Side-chain swaps in a minibinder against a Bacteroidota START-like domain-containing protein

Target, the START-like domain-containing protein: MSKKKYELEVPVQASPSFLYNYISTPSGLSEWFADNVNSRSDKFTFIWDDYEEVAHLIRSKFDEYVRFRWEHDEDSKYYFELKIQEDELTGDVSLIVTDFAEEDELDEAKDLWASQLEDLKHIIGS

Starting binder, 64 residues: RKEETTPSGDVDDEALSIPQLEGLLAGTRARLAATPDSRQNMRERRRDQRTILILRRRIRELRQ

Folding the sequences together gives this model.
């Protein structure tokens, strides 16, 4: 079964460097993405309740994006990516999520991202 | 109501079976459906939403 690629984009009231800290560090990701996050080198362990999920940071660019691959997607081309985009004319910043999900889980996956991103926007905008 | 079962992460000794995982999945879905979609419940709901996806994947892996 192949996963389907999808994207979400949300505006964020923050500078790229401030936002990058929230998408690239264990402490930042622990504020909105997972209950707890630990990392060692490129290995990130995400914790929700008693469940652990491991992903590897496979590509990144400072102040721009991070790309992860879940360990259970090892040997695949699937990933998830958090990318910061700044409009050079207006200075508006947005966060673009790219992810892959099973076709019958797309709505649930998008709903989860939307909830996580709303929490991120709230934390940053307060 | 079914008895509560410790989710995965119990250090005791056992991988959960498909029926056990299906039971946990059904319980998690029921809890999410019963939890109001409000700011106070955001983290709990988000945790349950993630757990549903994790359990579905584990069942899928056991079935192939």
């Amino acid at each position: 079964m192949s996963k389907k690629k999808y994207e979400l984009e949300v505006p964020v009231q923050a500078s790229p460097s401030f936002l990058y800290n929230y998408i690239s560090t264990p402490s930042g990701l622990s504020e909105w993405f997972a209950d707890n996050v630990n990392s060692r080198s490129d290995k990130f362990t995400f914790i929700w309740d008693d469940y652990e999920e491991v992903a590897h940071l496979i590509r990144s660019k400072f102040d721009e994006y991070v790309r992860f691959r879940w360990e259970h997607d090892e040997d695949s081309k699937y990933y998830f990516e958090l990318k910061i985009q700044e409009d050079e004319l207006t200075g508006d910043v947005s966060l673009i999520v790219t992810d892959f999900a099973e076709e019958d889980e797309l709505d649930e996956a998008k709903d989860l991202w939307a909830s996580q991103l709303e929490d991120l926007k709230h934390i940053i905008g307060s | 109501r079914k008895e509560e079962t410790t989710p995965s992460g119990d250090v005791d000794d056992e991988a959960l079976s498909i029926p056990q995982l299906e039971g946990l999945l059904a319980g998690t879905r029921a809890r999410l459906a019963a939890t109001p979609d409000s700011r106070q419940n955001m983290r709990e709901r988000r945790r349950d939403q993630r757990t549903i996806l994790i359990l579905r994947r584990r069942i899928r892996e056991l079935r192939q």

The target site is largely acidic, with Glu53, Glu102, Glu105 and Asp119 among the charges that accompany the hydrophobic side chains of Trp48, Tyr51 and Leu112. The starting binder meets it mainly through its arginine-rich helix 2. All structures and outcomes here come from computational prediction, not from an assay. Each round makes its swaps in the running best binder.

1. Q: What do M42L, R57Y and R60V do in helix 2? A: The variant ranks far worse. It has no reliable pose, so only the old contacts offer clues. Binder Met42 lies against target Glu118 and Asp119, while the arginines form salt bridges with target Glu53, Glu102 and Glu105, which neutral replacements cannot make.

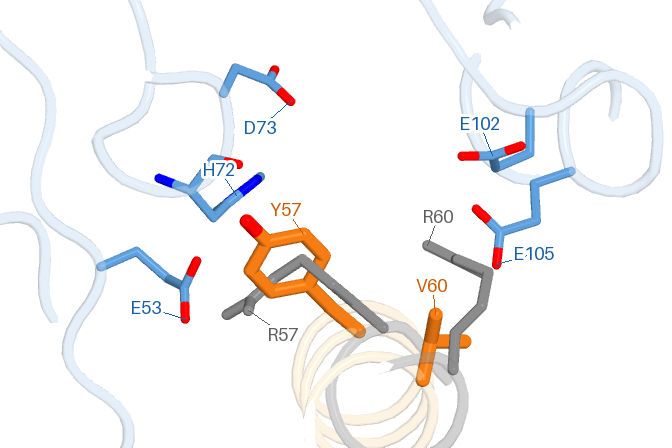
R57Y and R60V are laid onto the earlier pose near target Glu53, His72, Glu102 and Glu105, with old side chains gray, new ones orange and target residues blue. The close-ups each come from a single predicted structure, whose polar contacts are dashed; the discussion ignores those that don't recur across predictions.

2. Q: How do R29P in helix 1 and R43L and R56E in helix 2 fare? A: They are computed to be strongly unfavorable, and the binder cannot be placed confidently. The original arginines pair with target Glu108, Asp119, Asp104 and Glu105. Lost attraction, new repulsion and a helix-disrupting proline could all contribute.

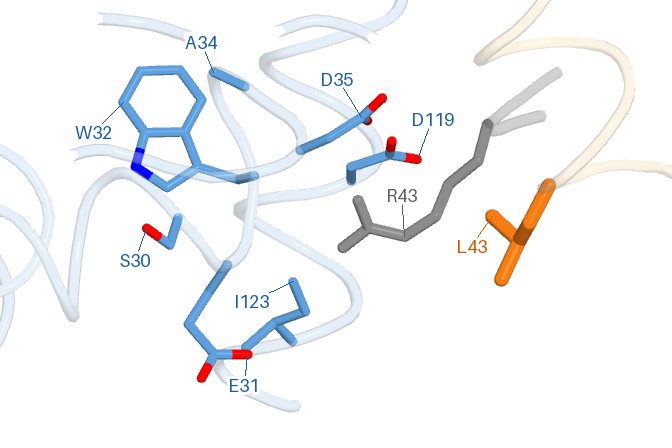
R43L is shown with target Glu31, Asp35 and Asp119.

3. Q: What follows from R50N and R58H in helix 2? A: The design ranks worse. Binder Asn50 still touches target Trp48 and Leu112, but binder His58 only grazes target Glu53, where arginine makes a salt bridge. That loss may matter, though neither swap is tested alone.

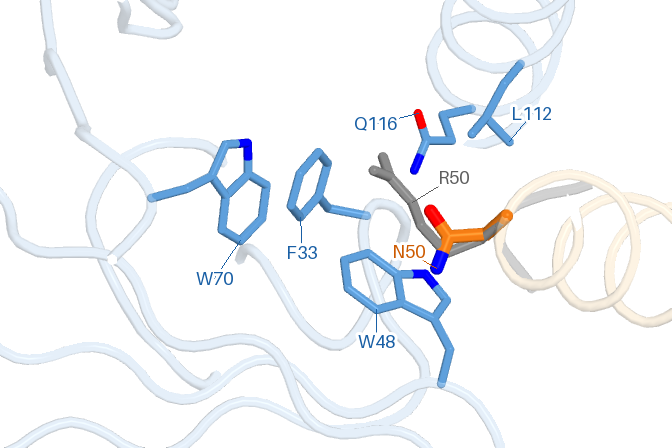
R50N is shown with target Trp48, Leu112 and Gln116.

4. Q: What about R1P at the binder's tip and R56K in helix 2? A: The ranking is essentially unchanged, and the start remains the running best. Position 1 has no lasting contact either way. Lysine keeps the salt bridge to target Glu105 and trades Asp104 for Glu108, suggesting that either positive side chain can serve.

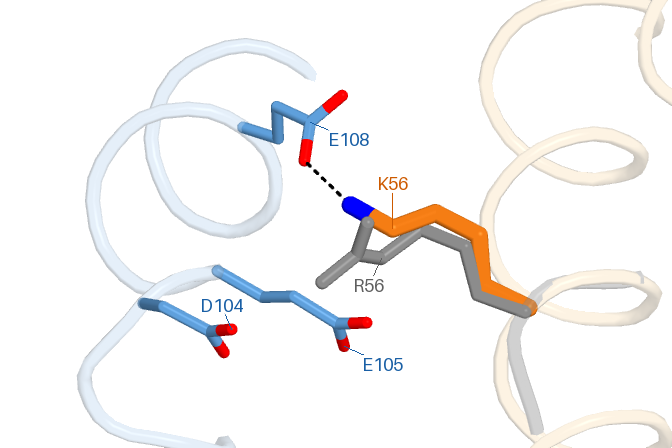
R56K appears beside target Asp104, Glu105 and Glu108.

5. Q: How does helix 2 respond to R47N, R50P and R56N? A: The set is computed to be unfavorable. Binder Asn47 hydrogen-bonds to target Asp49, but salt bridges to target Asp35, Asp104 and Glu105 disappear, and binder Asp48 nears the like-charged target Asp49. Proline retains contact with target Trp48 and Leu112 yet may strain the helix.

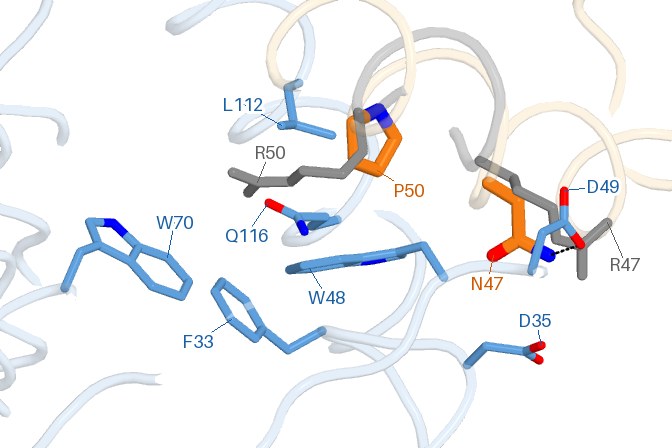
R47N and R50P appear with target Asp35, Trp48, Asp49 and Leu112.

6. Q: Where do I54H, R57E and R60A, all in helix 2, leave the design? A: It ranks far worse, with no dependable pose. The swaps remove an isoleucine resting on target Tyr51 and two salt-bridging arginines. In the old pose, the new glutamate would face target Glu53 and probably repel it.

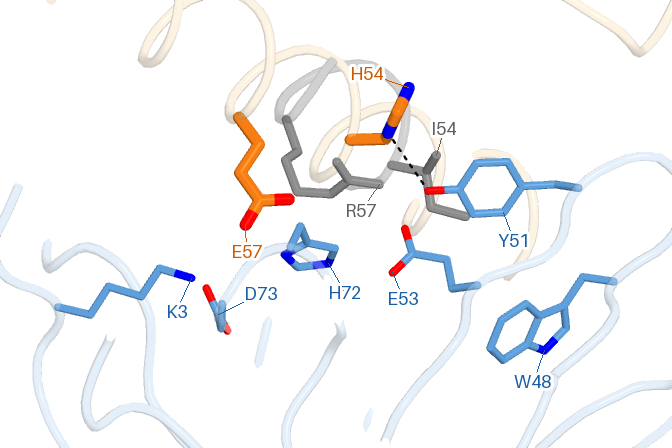
R57E and I54H are drawn with target Tyr51, Glu53 and His72.

7. Q: What happens with R39L, R50S and R57Y in helix 2? A: This combination ranks far worse. In a different pose, the leucine meets target His122, and the serine hydrogen-bonds to target Asp35 but misses Leu112. The tyrosine lies against target Tyr51, Glu53 and His72 without arginine's salt bridge. The rearrangement obscures each swap's share.

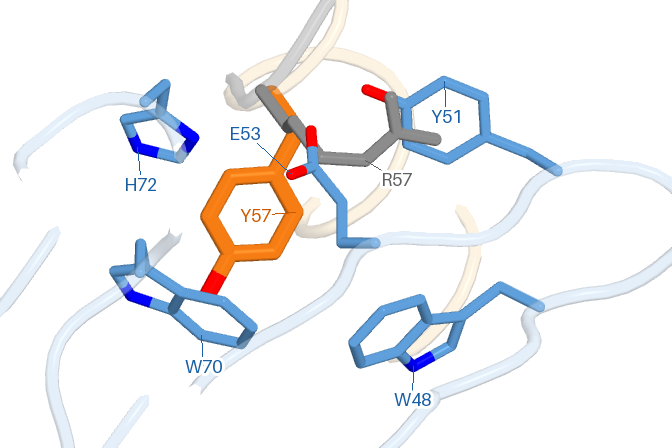
R57Y is drawn near target Tyr51, Glu53 and His72, with the old binder laid onto the new pose.

8. Q: How do the helix 2 swaps R43N, R57Y and E61N compare? A: They are computed to be strongly unfavorable. The pose shifts, and binder position 43 loses target Asp119 and the Glu31 backbone. The tyrosine settles among target aromatics and binder Asn61 hydrogen-bonds to target Tyr51 and Glu53, apparently too little to replace the lost charge pairs.

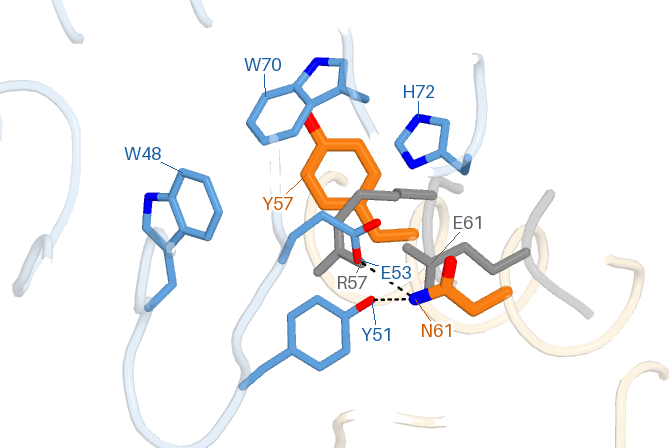
R57Y and E61N are drawn near target Trp48, Tyr51 and Glu53, with the old binder laid onto the new pose.

9. Q: What do E4V in strand 1 and D13L in a loop do? A: The pair ranks better and becomes the running best. Neither original acid has a steady contact, whereas the valine rests on target Tyr51 and the leucine brushes it. Binder Lys2 also reaches that ring, although binder Arg47 loses contacts. Covering the ring and shedding negative charge are both plausible reasons.

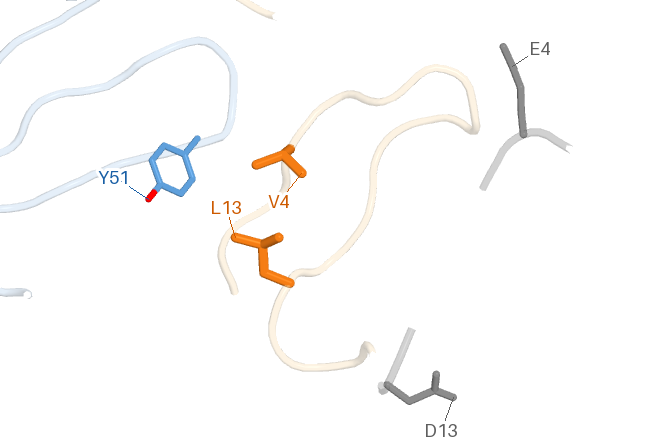
E4V and D13L are shown by target Tyr51, with the old binder laid onto the new pose.

10. Q: What comes of E3K in strand 1 and R50K in helix 2? A: The result is computed to be roughly neutral and is not kept. Binder Lys3 replaces an acid near target Asp50 and makes a backbone hydrogen bond with target Tyr51. Binder Lys50 pairs with target Glu53. Lost hydrogen bonds to target Ser115 and Gln116 may offset these gains.

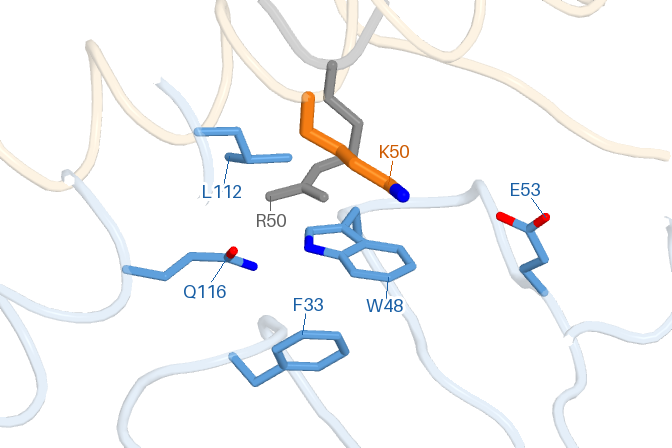
R50K appears with target Trp48, Glu53, Leu112 and Gln116.

11. Q: How do R56K and R60N fare late in helix 2? A: They rank far worse. The pose shifts, and both positions lose their salt bridges to target Glu105, along with those to Asp104 and Glu102, though the lysine finds target Glu108. Since R56K is tolerated in round 4, on a different background, R60N is the likelier cause.

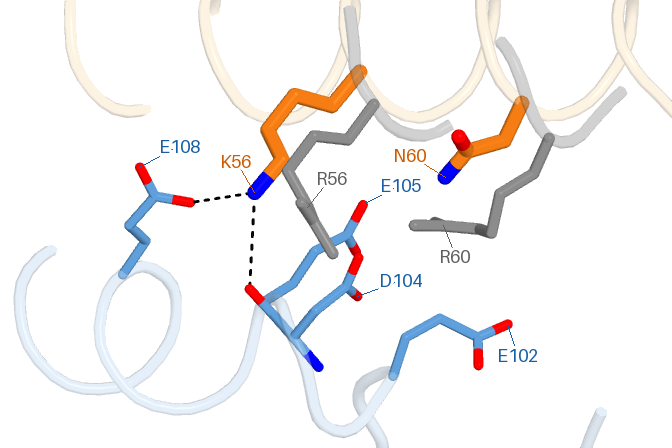
R56K and R60N appear with target Glu102, Asp104, Glu105 and Glu108.

12. Q: What about E3L and D10I in the strands, with R46I in helix 2? A: Together they are computed to be favorable, giving a new running best. Two acids near target Asp50 are gone, probably easing repulsion, and the leucine contacts that residue while pairing its backbone with target Tyr51. Binder Ile46 stays against target Ser115 and Gln116 but gives up a salt bridge to Asp119. No single swap can take the credit.

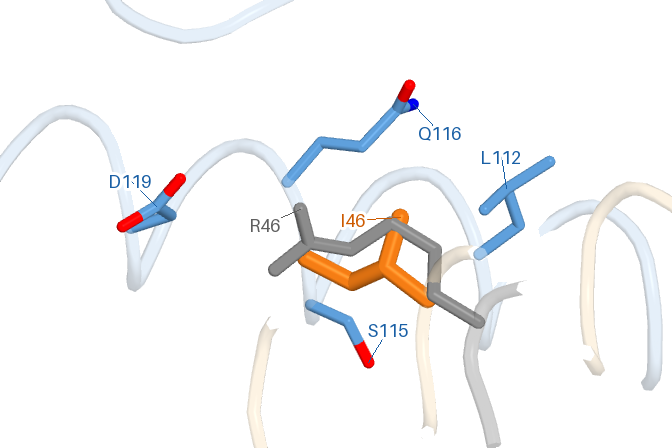
R46I is shown with target Leu112, Ser115, Gln116 and Asp119.

13. Q: What follows from L3R and T5H in strand 1, plus R47Q in helix 2? A: The variant ranks about level and is set aside. Binder Arg3 pairs its backbone with target Asp50 instead of Tyr51. Target Asp49 loses its salt bridge to position 47 but gains a hydrogen bond with the histidine, and binder Arg1 pairs with target Glu52. These trades seem to cancel.

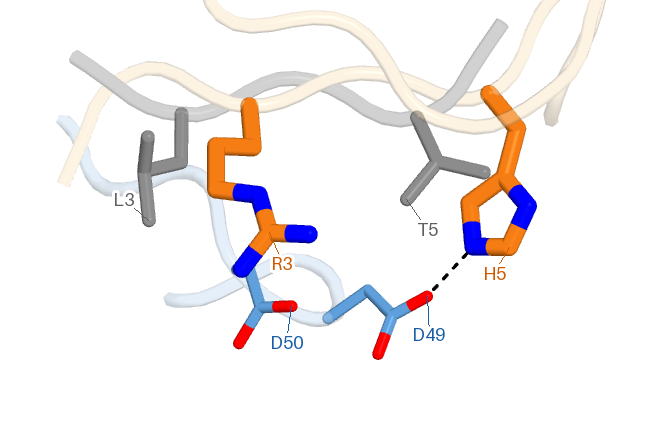
L3R and T5H are drawn beside target Asp49 and Asp50.

14. Q: How does helix 2 take R39T and Q49N? A: The design ranks far worse. Threonine loses arginine's contact with target His122. Asparagine, one carbon shorter than glutamine, still touches target Leu112 but drops the hydrogen bonds to Ser115 and the Asp111 backbone. Reach may matter at either position.

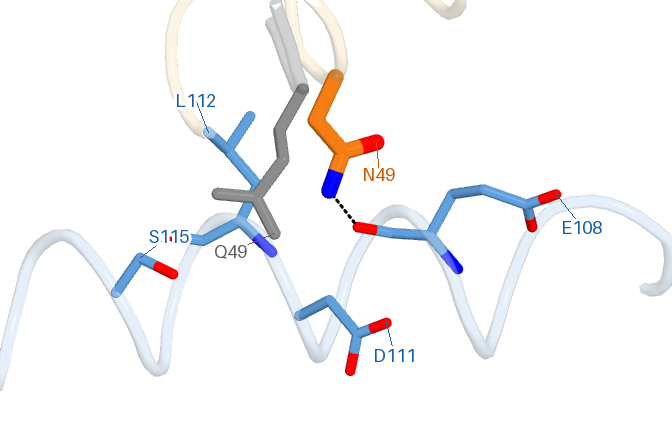
Q49N is drawn with target Asp111, Leu112 and Ser115.

15. Q: What do L53R and R56N do in helix 2? A: Their computed effect is about neutral, so the running best stands. Position 56 loses salt bridges to target Asp104, Glu105 and Glu108, while position 53 leaves target Leu112 and forms its own bridge to Glu105. The charge, moved one helical turn, may compensate.

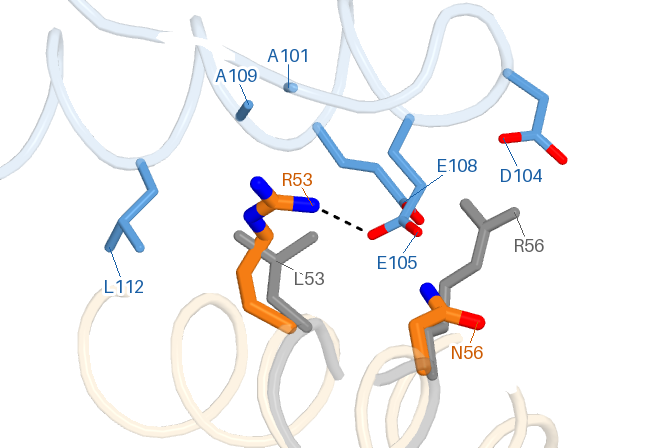
L53R and R56N appear with target Asp104, Glu105, Glu108 and Leu112.

16. Q: Where do T5P in strand 1 and I46V in helix 2 rank? A: They rank worse. Position 5 only skims target Asp49 either way, though proline could distort the strand. The smaller valine keeps target Ser115 but loses Gln116, so thinner packing is another possible cause.

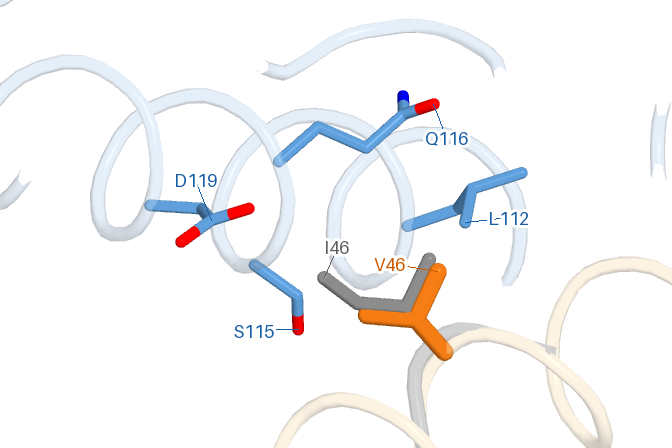
I46V is shown with target Ser115, Gln116 and Asp119.

17. Q: What happens with Q49L, R57T and R60H in helix 2? A: The set is computed to be strongly unfavorable. Leucine lies against target Glu108, Asp111 and Leu112 without glutamine's hydrogen bonds. Threonine and histidine still touch target His72 and Met1, but the salt bridges to target Glu53, Glu102 and Glu105 from these positions vanish. Packing apparently cannot replace those polar contacts.

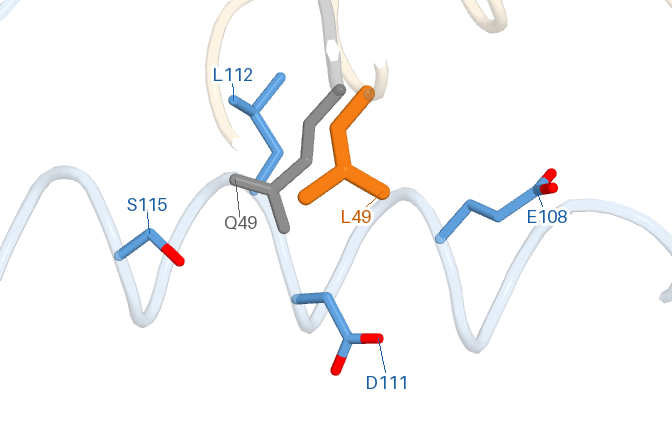
Q49L appears with target Glu108, Asp111, Leu112 and Ser115.

The overall best comes from round 12, carries E3L, E4V, D10I, D13L and R46I, and ranks far better than the start, with a confidently predicted interface.

Its sequence: RKLVTTPSGIVDLEALSIPQLEGLLAGTRARLAATPDSRQNMRERIRDQRTILILRRRIRELRQ

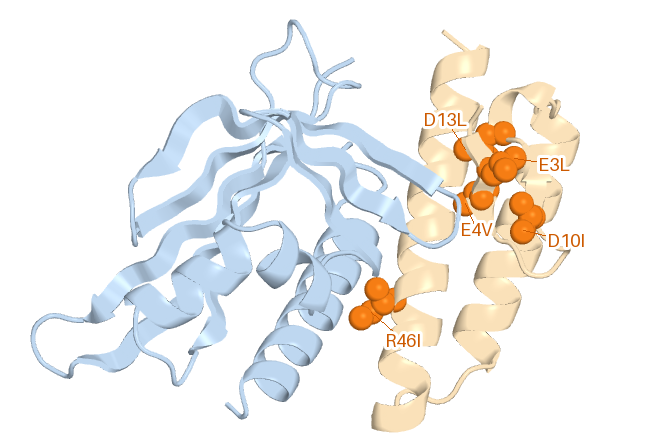
The whole final complex shows the target in pale blue and the binder in pale orange, with side chains that differ from the start as orange spheres.

The predictions favor a binder helix that offers long, positive side chains to the target's acids: Arg43 to target Asp119, Arg57 to target Glu53, Arg60 to target Glu102 and Glu105, and a positive residue at or near position 56. They also favor keeping binder Gln49 for hydrogen bonds and Arg39 against target His122. For packing, they favor a long side chain at binder position 50 over target Trp48 and Leu112, and accommodate isoleucine at 46.

On the binder's strands and nearby loop, the predictions favor hydrophobic residues over acids near target Asp50 and Tyr51. They disfavor designs that put acids opposite acids, place proline within a helix, or remove the charges at 57 and 60. Because every round combines swaps, each positional preference remains an inference.